# Antibody Fv variants against a Pontibacter DUF7674 domain-containing protein

Target sequence: MLSEQESIEIMLKLFPEFKDKLEEHRDSWGDNKYEFGLEMAQFSSLAYDKIKSGTEEDIIKLADFAEQMLADGNEIVRWAVKYEYLENITNNDGERDFPIERFTKKLKPLSVEFCKELDKGWGTKTTGIY

Starting Fv, numbered sequentially along each chain: VH: QVQLQESGPGLVKPSETLSLTCTVSGFSNKNDSYHWVRQAPGKGLEWLGVIRLNGRSAYNTPFTSRLTISVDTSKNQFSLKLSSVTAADTAVYYCARGDLSQEFHWGQGTLVTVSS VL: EIVLTQSPDFQSVTPKEKVTITCRASQSVIILLHWYQQKPDQSPKLLIKHADQLESGIPSRFSGSGSGTDFTLTINSLEAEDAATYYCQQLFPYPFTFGQGTKLEIK

This is the structural model for those sequences.
């Protein structure tokens, strides 16, 4: 199973520019054991930007990242990709000029299943997965 | 540094709607969540539900048919409406802001009594 | 729905004693569990976040431990001001839930 550190290394391999975002916030979080959840939330902010203005290759990487973390991540990694990545991204569904379908139409089965679970909890329908 | 203050009537008649407002001091962060929690006299804490600034809301199972939480970002407020109240709904009601680490920042609480 | 069961419900304790309060979750919450202290007519006060992280300004006699389903709050040398009700809260969304509470009184 992938650890938190291994998951961060994957993020940086997929998007080297994410390193600047991590270093910008590093001291403000201190030695908090929940640091990985906050790092995943920062990665979801990068995902938001790429969905708006990135390449289709960028979007494929972002969707496949979610599926890999759900399939292979340890317990905290799987929790974080659900609630600090997929939920954060889909919280922007319906926002003007946010083409979420670029992302949601590329989601794989585990990611789609979770987004449908979120929809049951929120009483919503994520665009592009039904 | 973030301050929350509950307001609303302290007495509500049975079968009516309990309506409360929480005023949040001067900011918004799109990732924060806004919660209602209550505590009946002499009892424990009961989470009622949550709303996000985009309008996404979720309710504790016993309340899904009676509870509505809403947000008005122009007034820095979020609100609770609980319909068809009974004496069992007598409680101190707290509003809270949940930050990125899901740490709650609580209001002071307001007592609502349901009585004829 | 995740049920949190605290033990004991009530305990009368002598100052300087070590007190242990447990919280058992009906399913794993990983480390997503907070401990609160509540005194009469006050809002809950955060003591321990994410199972074992002491909140700033909380005395070092308080500590938390555990992961998964079994969690413990420890007060190493009880002080008179520690008389309160203590709650665990799980943050595995949603719904969030609280334990039923543990009331500590000073003998």
């Amino acid at each position: 199973m992938l650890s938190e550190q291994e998951s961060i290394e994957i993020m940086l391999k997929l998007f080297p520019e994410f390193k600047d975002k991590l270093e910008e916030h590093r001291d403000s979080w201190g030695d908090n054991k929940y640091e990985f959840g906050l790092e995943m939330a920062q990665f979801s902010s990068l995902a938001y930007d790429k969905i708006k203005s990135g390449t289709e290759e960028d979007i494929i990487k972002l969707a496949d990242f979610a599926e890999q973390m759900l399939a292979d991540g340890n317990e905290i990694v799987r929790w974080a990709v659900k609630y600090e990545y997929l939920e954060n991204i889909t919280n922007n569904d319906g926002e003007r000029d946010f083409p979420i379908e670029r992302f949601t139409k590329k989601l794989k089965p585990l990611s789609v299943e979770f987004c449908k679970e979120l929809d049951k909890g929120w009483g919503t329908k994520t665009t592009g997965i039904y | 540094q973030v301050q929350l203050q509950e307001s609303g009537p302290g007495l509500v008649k049975p079968s009516e709607t309990l309506s409360l407002t929480c005023t949040v001091s001067g900011f918004s962060n799109k990732n924060d969540s806004y919660h209602w929690v209550r505590q009946a006299p002499g009892k424990g804490l009961e989470w009622l539900g949550v709303i996000r600034l985009n309008g996404r809301s979720a309710y504790n199972t016993p309340f899904t048919s009676r509870l509505t939480i809403s947000v008005d970002t122009s007034k820095n407020q979020f609100s609770l409406k609980l319909s068809s109240v009974t004496a069992a709904d007598t409680a101190v009601y707290y509003c809270a802001r949940g930050d990125l680490s899901q740490e709650f920042h609580w209001g002071q609480g307001t007592l609502v009594t349901v009585s004829s | 729905e995740i049920v949190l069961t605290q033990s004991p419900d009530f305990q009368s304790v002598t100052p300087k004693e070590k007190v242990t309060i447990t919280c058992r979750a009906s399913q794993s919450v990983i480390i997503l569990l907070h401990w609160y202290q509540q005194k009469p007519d006050q809002s809950p006060k955060l003591l321990i976040k994410h199972a074992d992280q002491l909140e700033s300004g909380i005395p070092s006699r308080f500590s938390g431990s555990g992961s998964g389903t079994d969690f413990t709050l420890t007060i190493n040398s009880l002080e008179a001001e520690d008389a309160a009700t203590y709650y665990c809260q799980q943050l595995f969304p949603y719904p969030f839930t609280f334990g039923q509470g543990t009331k500590l009184e000073i003998k």

All structures and effects described here are predictions, and none rests on a binding measurement.

## CDR-H2 and the loops around target W79

The first candidate is VH R56M + VL L32W. VH R56 hydrogen-bonds to target T90 and N91 and rests against both and W122, while VL L32 touches target Y34 and W79. The pair is expected to reduce affinity, and no reliable binding geometry emerges. Methionine cannot reproduce arginine's hydrogen bonds and tryptophan may be too bulky, but their effects cannot be separated.

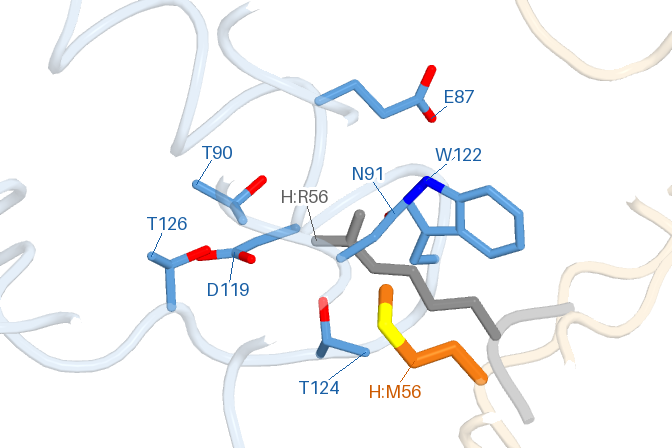
VH R56M near target T90, N91 and W122, with the old side chain gray, the new one orange and target residues blue. In every panel, a dashed line is a polar contact in that particular model; the text counts only contacts that most of the models share.

VL F92W enlarges an aromatic side chain that lies against target W79. Predicted binding is about the same, so the starting design stays. Tryptophan keeps the W79 contact and reaches target Y83, while VH R56 loses its packing against target T90. Extra contact here apparently brings no net benefit.

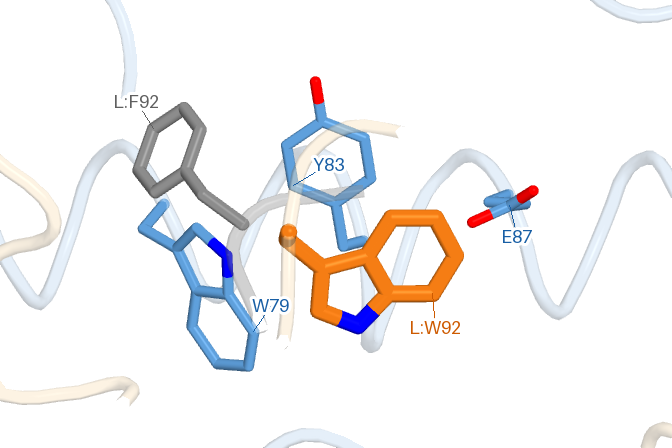
VL F92W beside target W79, Y83 and E87.

VL L91G removes a side chain that only grazes target W79. The modelled interaction gets weaker, leaving the Fv's placement uncertain. So marginal a contact hardly explains this. Leucine may instead support the shape of CDR-L3, which a flexible glycine could loosen.

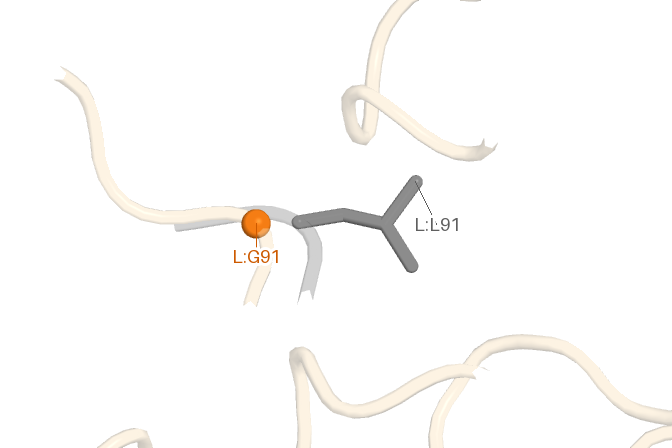
VL L91G, with no target residue near enough to be drawn.

VH R56L puts a branched hydrocarbon in place of the arginine touching target T90, N91 and W122. This is predicted to destabilize the complex, and the new contacts cannot be assigned. Because the change stands alone, it suggests that arginine's reach or polar tip matters here.

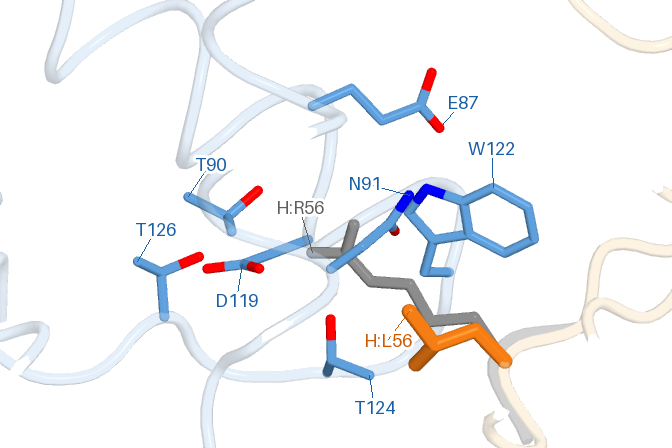
VH R56L laid onto the earlier design's pose, near target T90, N91 and W122.

VH R56F + VL Y94V replaces the same arginine together with a tyrosine that also touches target W122. The combination is predicted to diminish binding and yields no dependable pose. Lost hydrogen bonds, reduced cover over W122, or both could be responsible.

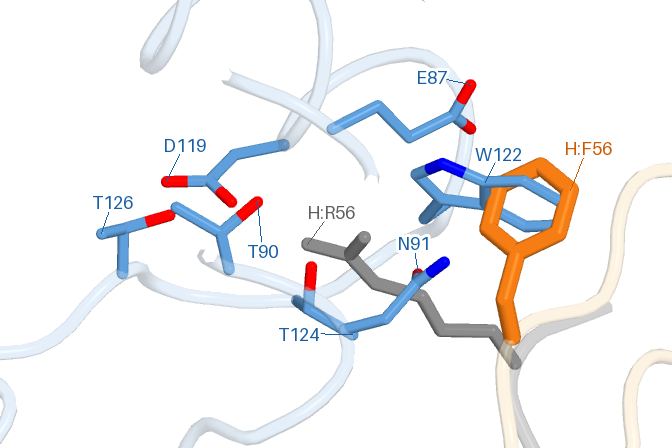
VH R56F overlaid on the earlier pose, beside target T90, N91 and W122.

In VH R56W + VL L32F, aromatic rings replace the arginine at target N91 and the leucine at target Y34 and W79. The modelled interaction weakens, with no clear arrangement of the partners. Aromatic neighbours do not guarantee room for another rigid ring, although neither change is isolated here.

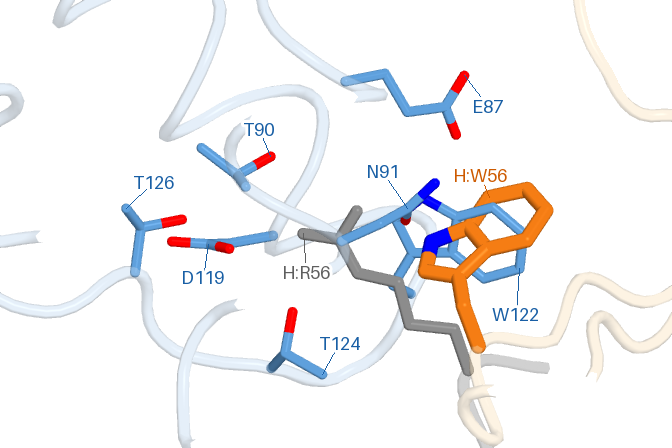
VH R56W placed on the earlier pose, with target T90, N91 and W122.

## CDR-H1, CDR-L2 and the surroundings of target W122

VH K30H alters a lysine that hydrogen-bonds to target N92. The change is expected to reduce affinity, and the resulting contacts are uncertain. Histidine can form hydrogen bonds too, but it is shorter and usually neutral, so it may not reach the same partner.

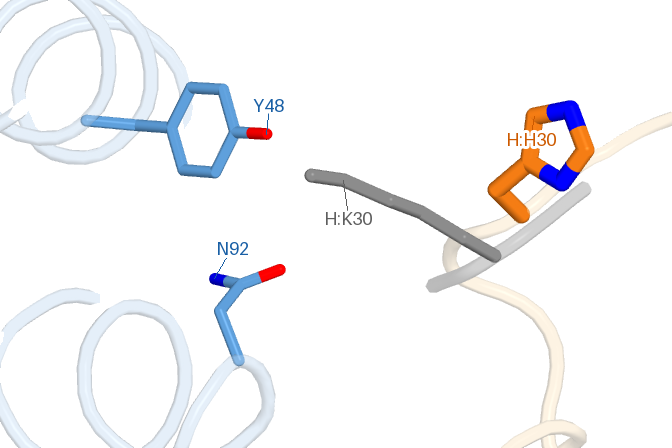
VH K30H laid onto the earlier pose, near target Y48 and N92.

VL H50 lies against target Y34, and VL H50W gives it a larger ring system. This candidate is predicted to destabilize the complex. Without a trustworthy structure, crowding near Y34 is only a plausible explanation.

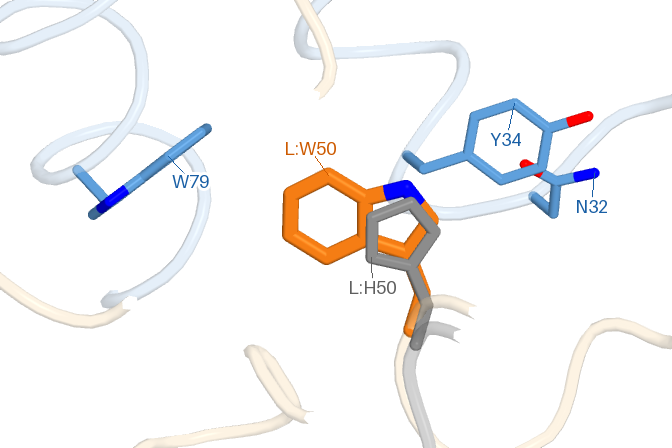
VL H50W beside target N32, Y34 and W79.

VH A58I + VL D52Q changes an alanine touching target W122 and an aspartate that forms a salt bridge with target K33. Together they are predicted to diminish binding, and the pose is unresolved. Glutamine lacks the charge for a salt bridge and isoleucine may crowd W122, so either could contribute.

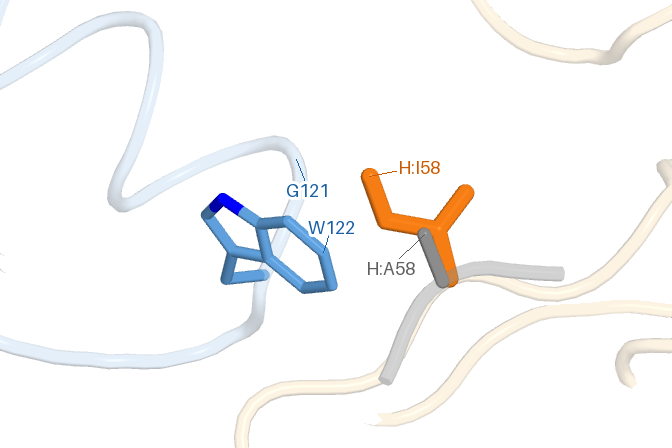
VH A58I next to target G121 and W122.

VH R56V shortens the side chain that spans target T90, N91 and W122. The modelled interaction becomes weaker, with no well-defined complex. Valine, like leucine, cannot make side-chain hydrogen bonds, which supports the inference that hydrophobic contact alone does not replace this arginine.

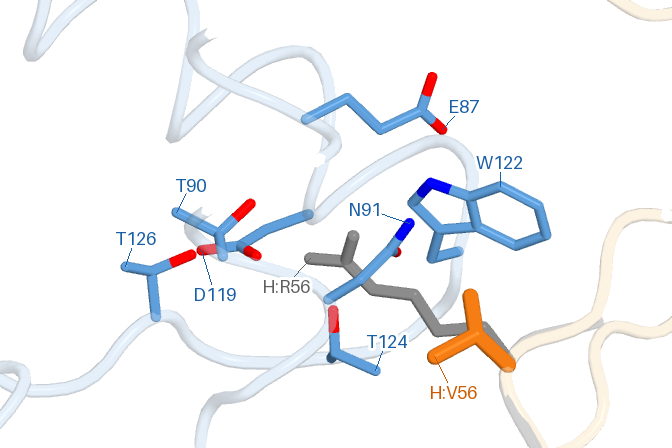
VH R56V overlaid on the earlier pose, near target T90, N91 and W122.

VH R52G + VL L32Q removes a side chain touching target W122 and puts an amide where leucine meets target Y34 and W79. The pair is expected to reduce affinity, and the starting design remains the best design so far. No new contacts can be trusted. Glycine may loosen CDR-H2, or glutamine may be costly to bury against aromatic rings.

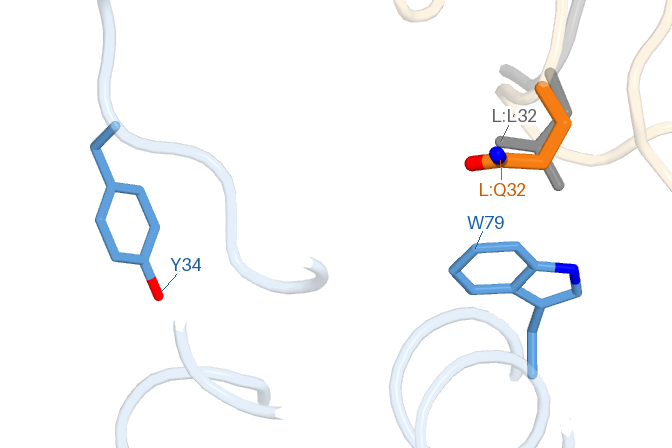
VL L32Q beside target Y34 and W79.

## The surfaces near target E87 and K33

VL Y94R exchanges the tyrosine on target W122 for a long, positively charged side chain. This is predicted to boost binding, and the candidate becomes the best design so far. Arginine still lies against W122 and adds a salt bridge to target E87, the likely source of the gain. Elsewhere, VH R56 trades its hydrogen bond and packing at target T90 for contact with T124, and VL I31 meets target I76.

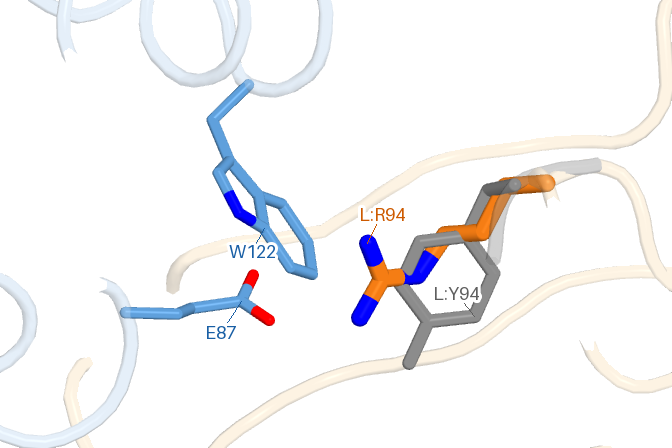
VL Y94R with target E87 and W122.

On this background, VL I30S + VL K49Y changes an isoleucine touching target E75 and W79 and a framework lysine close to the like-charged target K33. The combination is predicted to destabilize the complex, whose geometry becomes uncertain. Lost hydrophobic packing may outweigh any relief of repulsion, or the tyrosine may itself fit poorly.

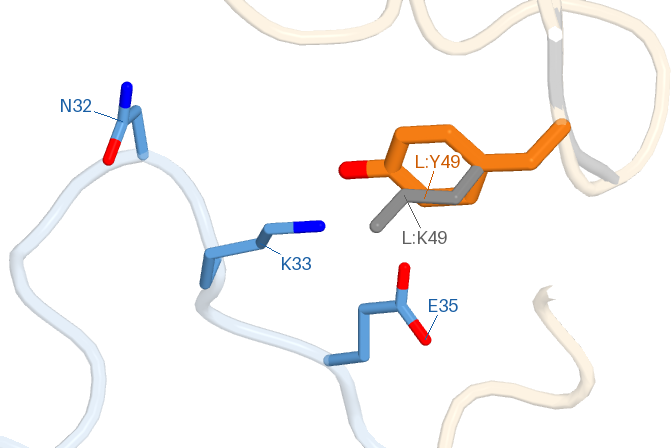
VL K49Y laid onto the earlier pose, near target N32, K33 and E35.

VH R52I replaces an arginine that, in the best design so far, forms a salt bridge with target E87 and touches N91 and W122. The modelled interaction gets much stronger, and the change is kept alongside VL Y94R. Isoleucine retains only the N91 contact, while VL I31 gains contact with target K33 and VL L32 with Y34.

These contacts do not readily explain so large an effect. With VL R94 already paired to E87, a second arginine nearby may cost more in repulsion and lost hydration than it returns. Isoleucine would remove that charge while, unlike glycine, still supporting the loop.

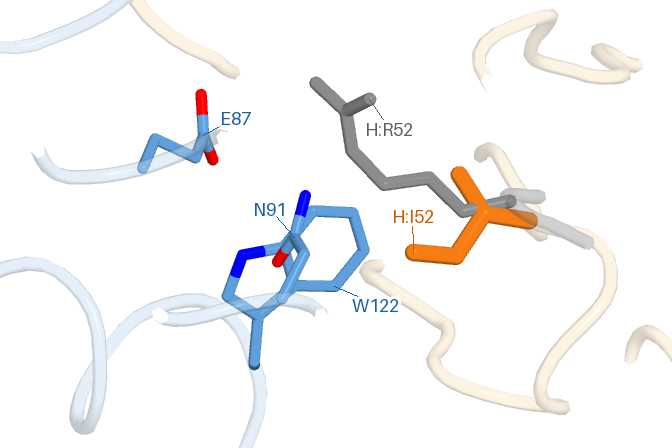
VH R52I among target E87, N91 and W122.

## The aromatic patch at target Y34 and W79

The next candidate adds VH Q102K + VL I31Y. The glutamine, in CDR-H3, lies against target Y34 and W79, and the isoleucine, in CDR-L1, touches target K33. The pair is expected to enhance affinity, and both changes are carried forward.

Lysine preserves both aromatic contacts and forms a salt bridge with target E84. Tyrosine covers target K33, Y34 and I76, while VL H50 and VL Q53 gain packing against K33. Charge pairing and broader packing may each help, but neither change can be credited alone.

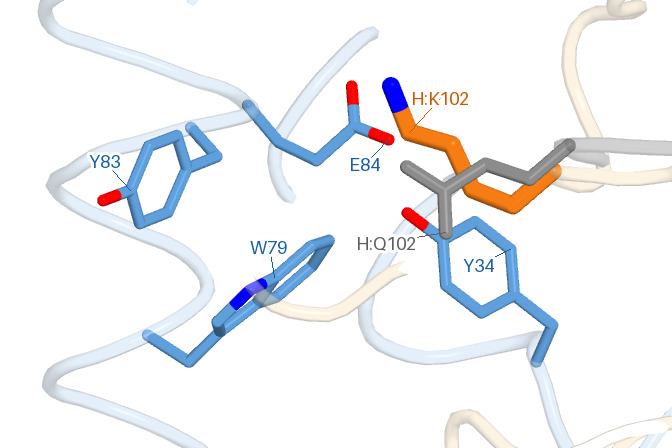
VH Q102K with target Y34, W79, Y83 and E84.

VL F92Y adds a hydroxyl to a residue that now both rests on target W79 and hydrogen-bonds to it through the backbone. Predicted affinity is essentially unchanged, and phenylalanine is retained. Tyrosine keeps the packing but loses the hydrogen bond. Together with the tryptophan variant, this suggests that the position accepts several aromatic rings.

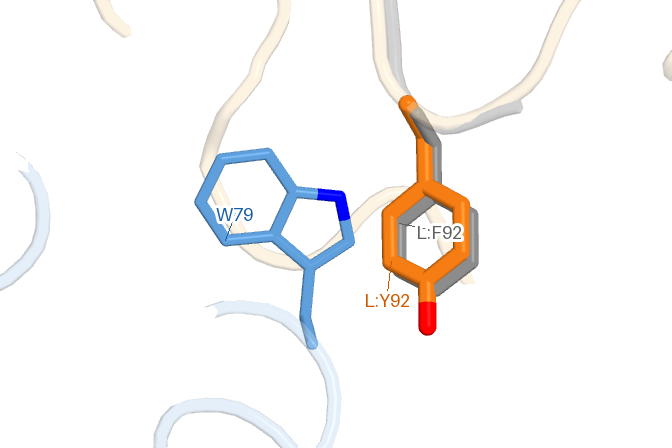
VL F92Y against target W79.

## The interface as a whole

The best design overall carries VH R52I + VH Q102K + VL I31Y + VL Y94R. Its modelled interaction is much stronger than that of the starting design, and its interface is predicted with confidence.

Final sequences: VH: QVQLQESGPGLVKPSETLSLTCTVSGFSNKNDSYHWVRQAPGKGLEWLGVIILNGRSAYNTPFTSRLTISVDTSKNQFSLKLSSVTAADTAVYYCARGDLSKEFHWGQGTLVTVSS VL: EIVLTQSPDFQSVTPKEKVTITCRASQSVIYLLHWYQQKPDQSPKLLIKHADQLESGIPSRFSGSGSGTDFTLTINSLEAEDAATYYCQQLFPRPFTFGQGTKLEIK

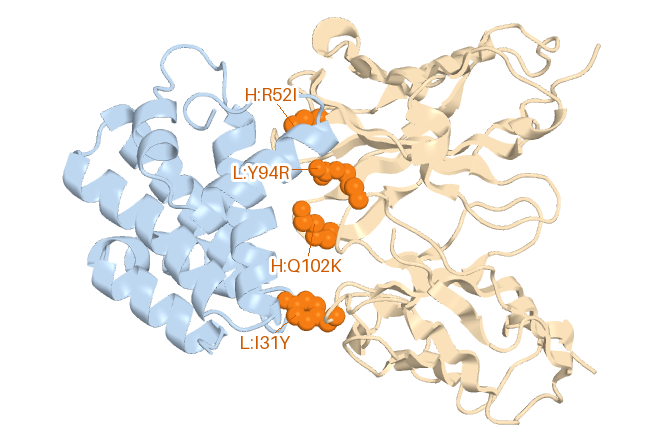
The whole final complex, with the target pale blue, the binder pale orange and side chains that differ from the start as orange spheres.

The predictions favor long, positive side chains that lie against the target's aromatic rings while reaching its glutamates. VL R94 does this at target W122 and E87, and VH K102 at target Y34, W79 and E84. Around target N91 and W122, they favor hydrogen bonding from VH R56 and VH N54, with compact nonpolar packing from VH V50 and VH A58. Once VL R94 is present, isoleucine is strongly preferred to arginine at VH position 52.

Across target Y34, I76 and W79, the favored surface is hydrophobic or aromatic: VL I30, Y31, L32 and H50, with a ring at VL position 92. Polar contacts border it, including VL D52 with target K33 and VL S28 with target E75.

The predictions argue against hydrophobic replacements for VH R56, and against VL L91G, VL H50W and VH K30H. Replacements for VL L32, VL I30, VL K49, VL D52 and VH A58 also fare poorly, but only in paired changes, so those warnings are less certain.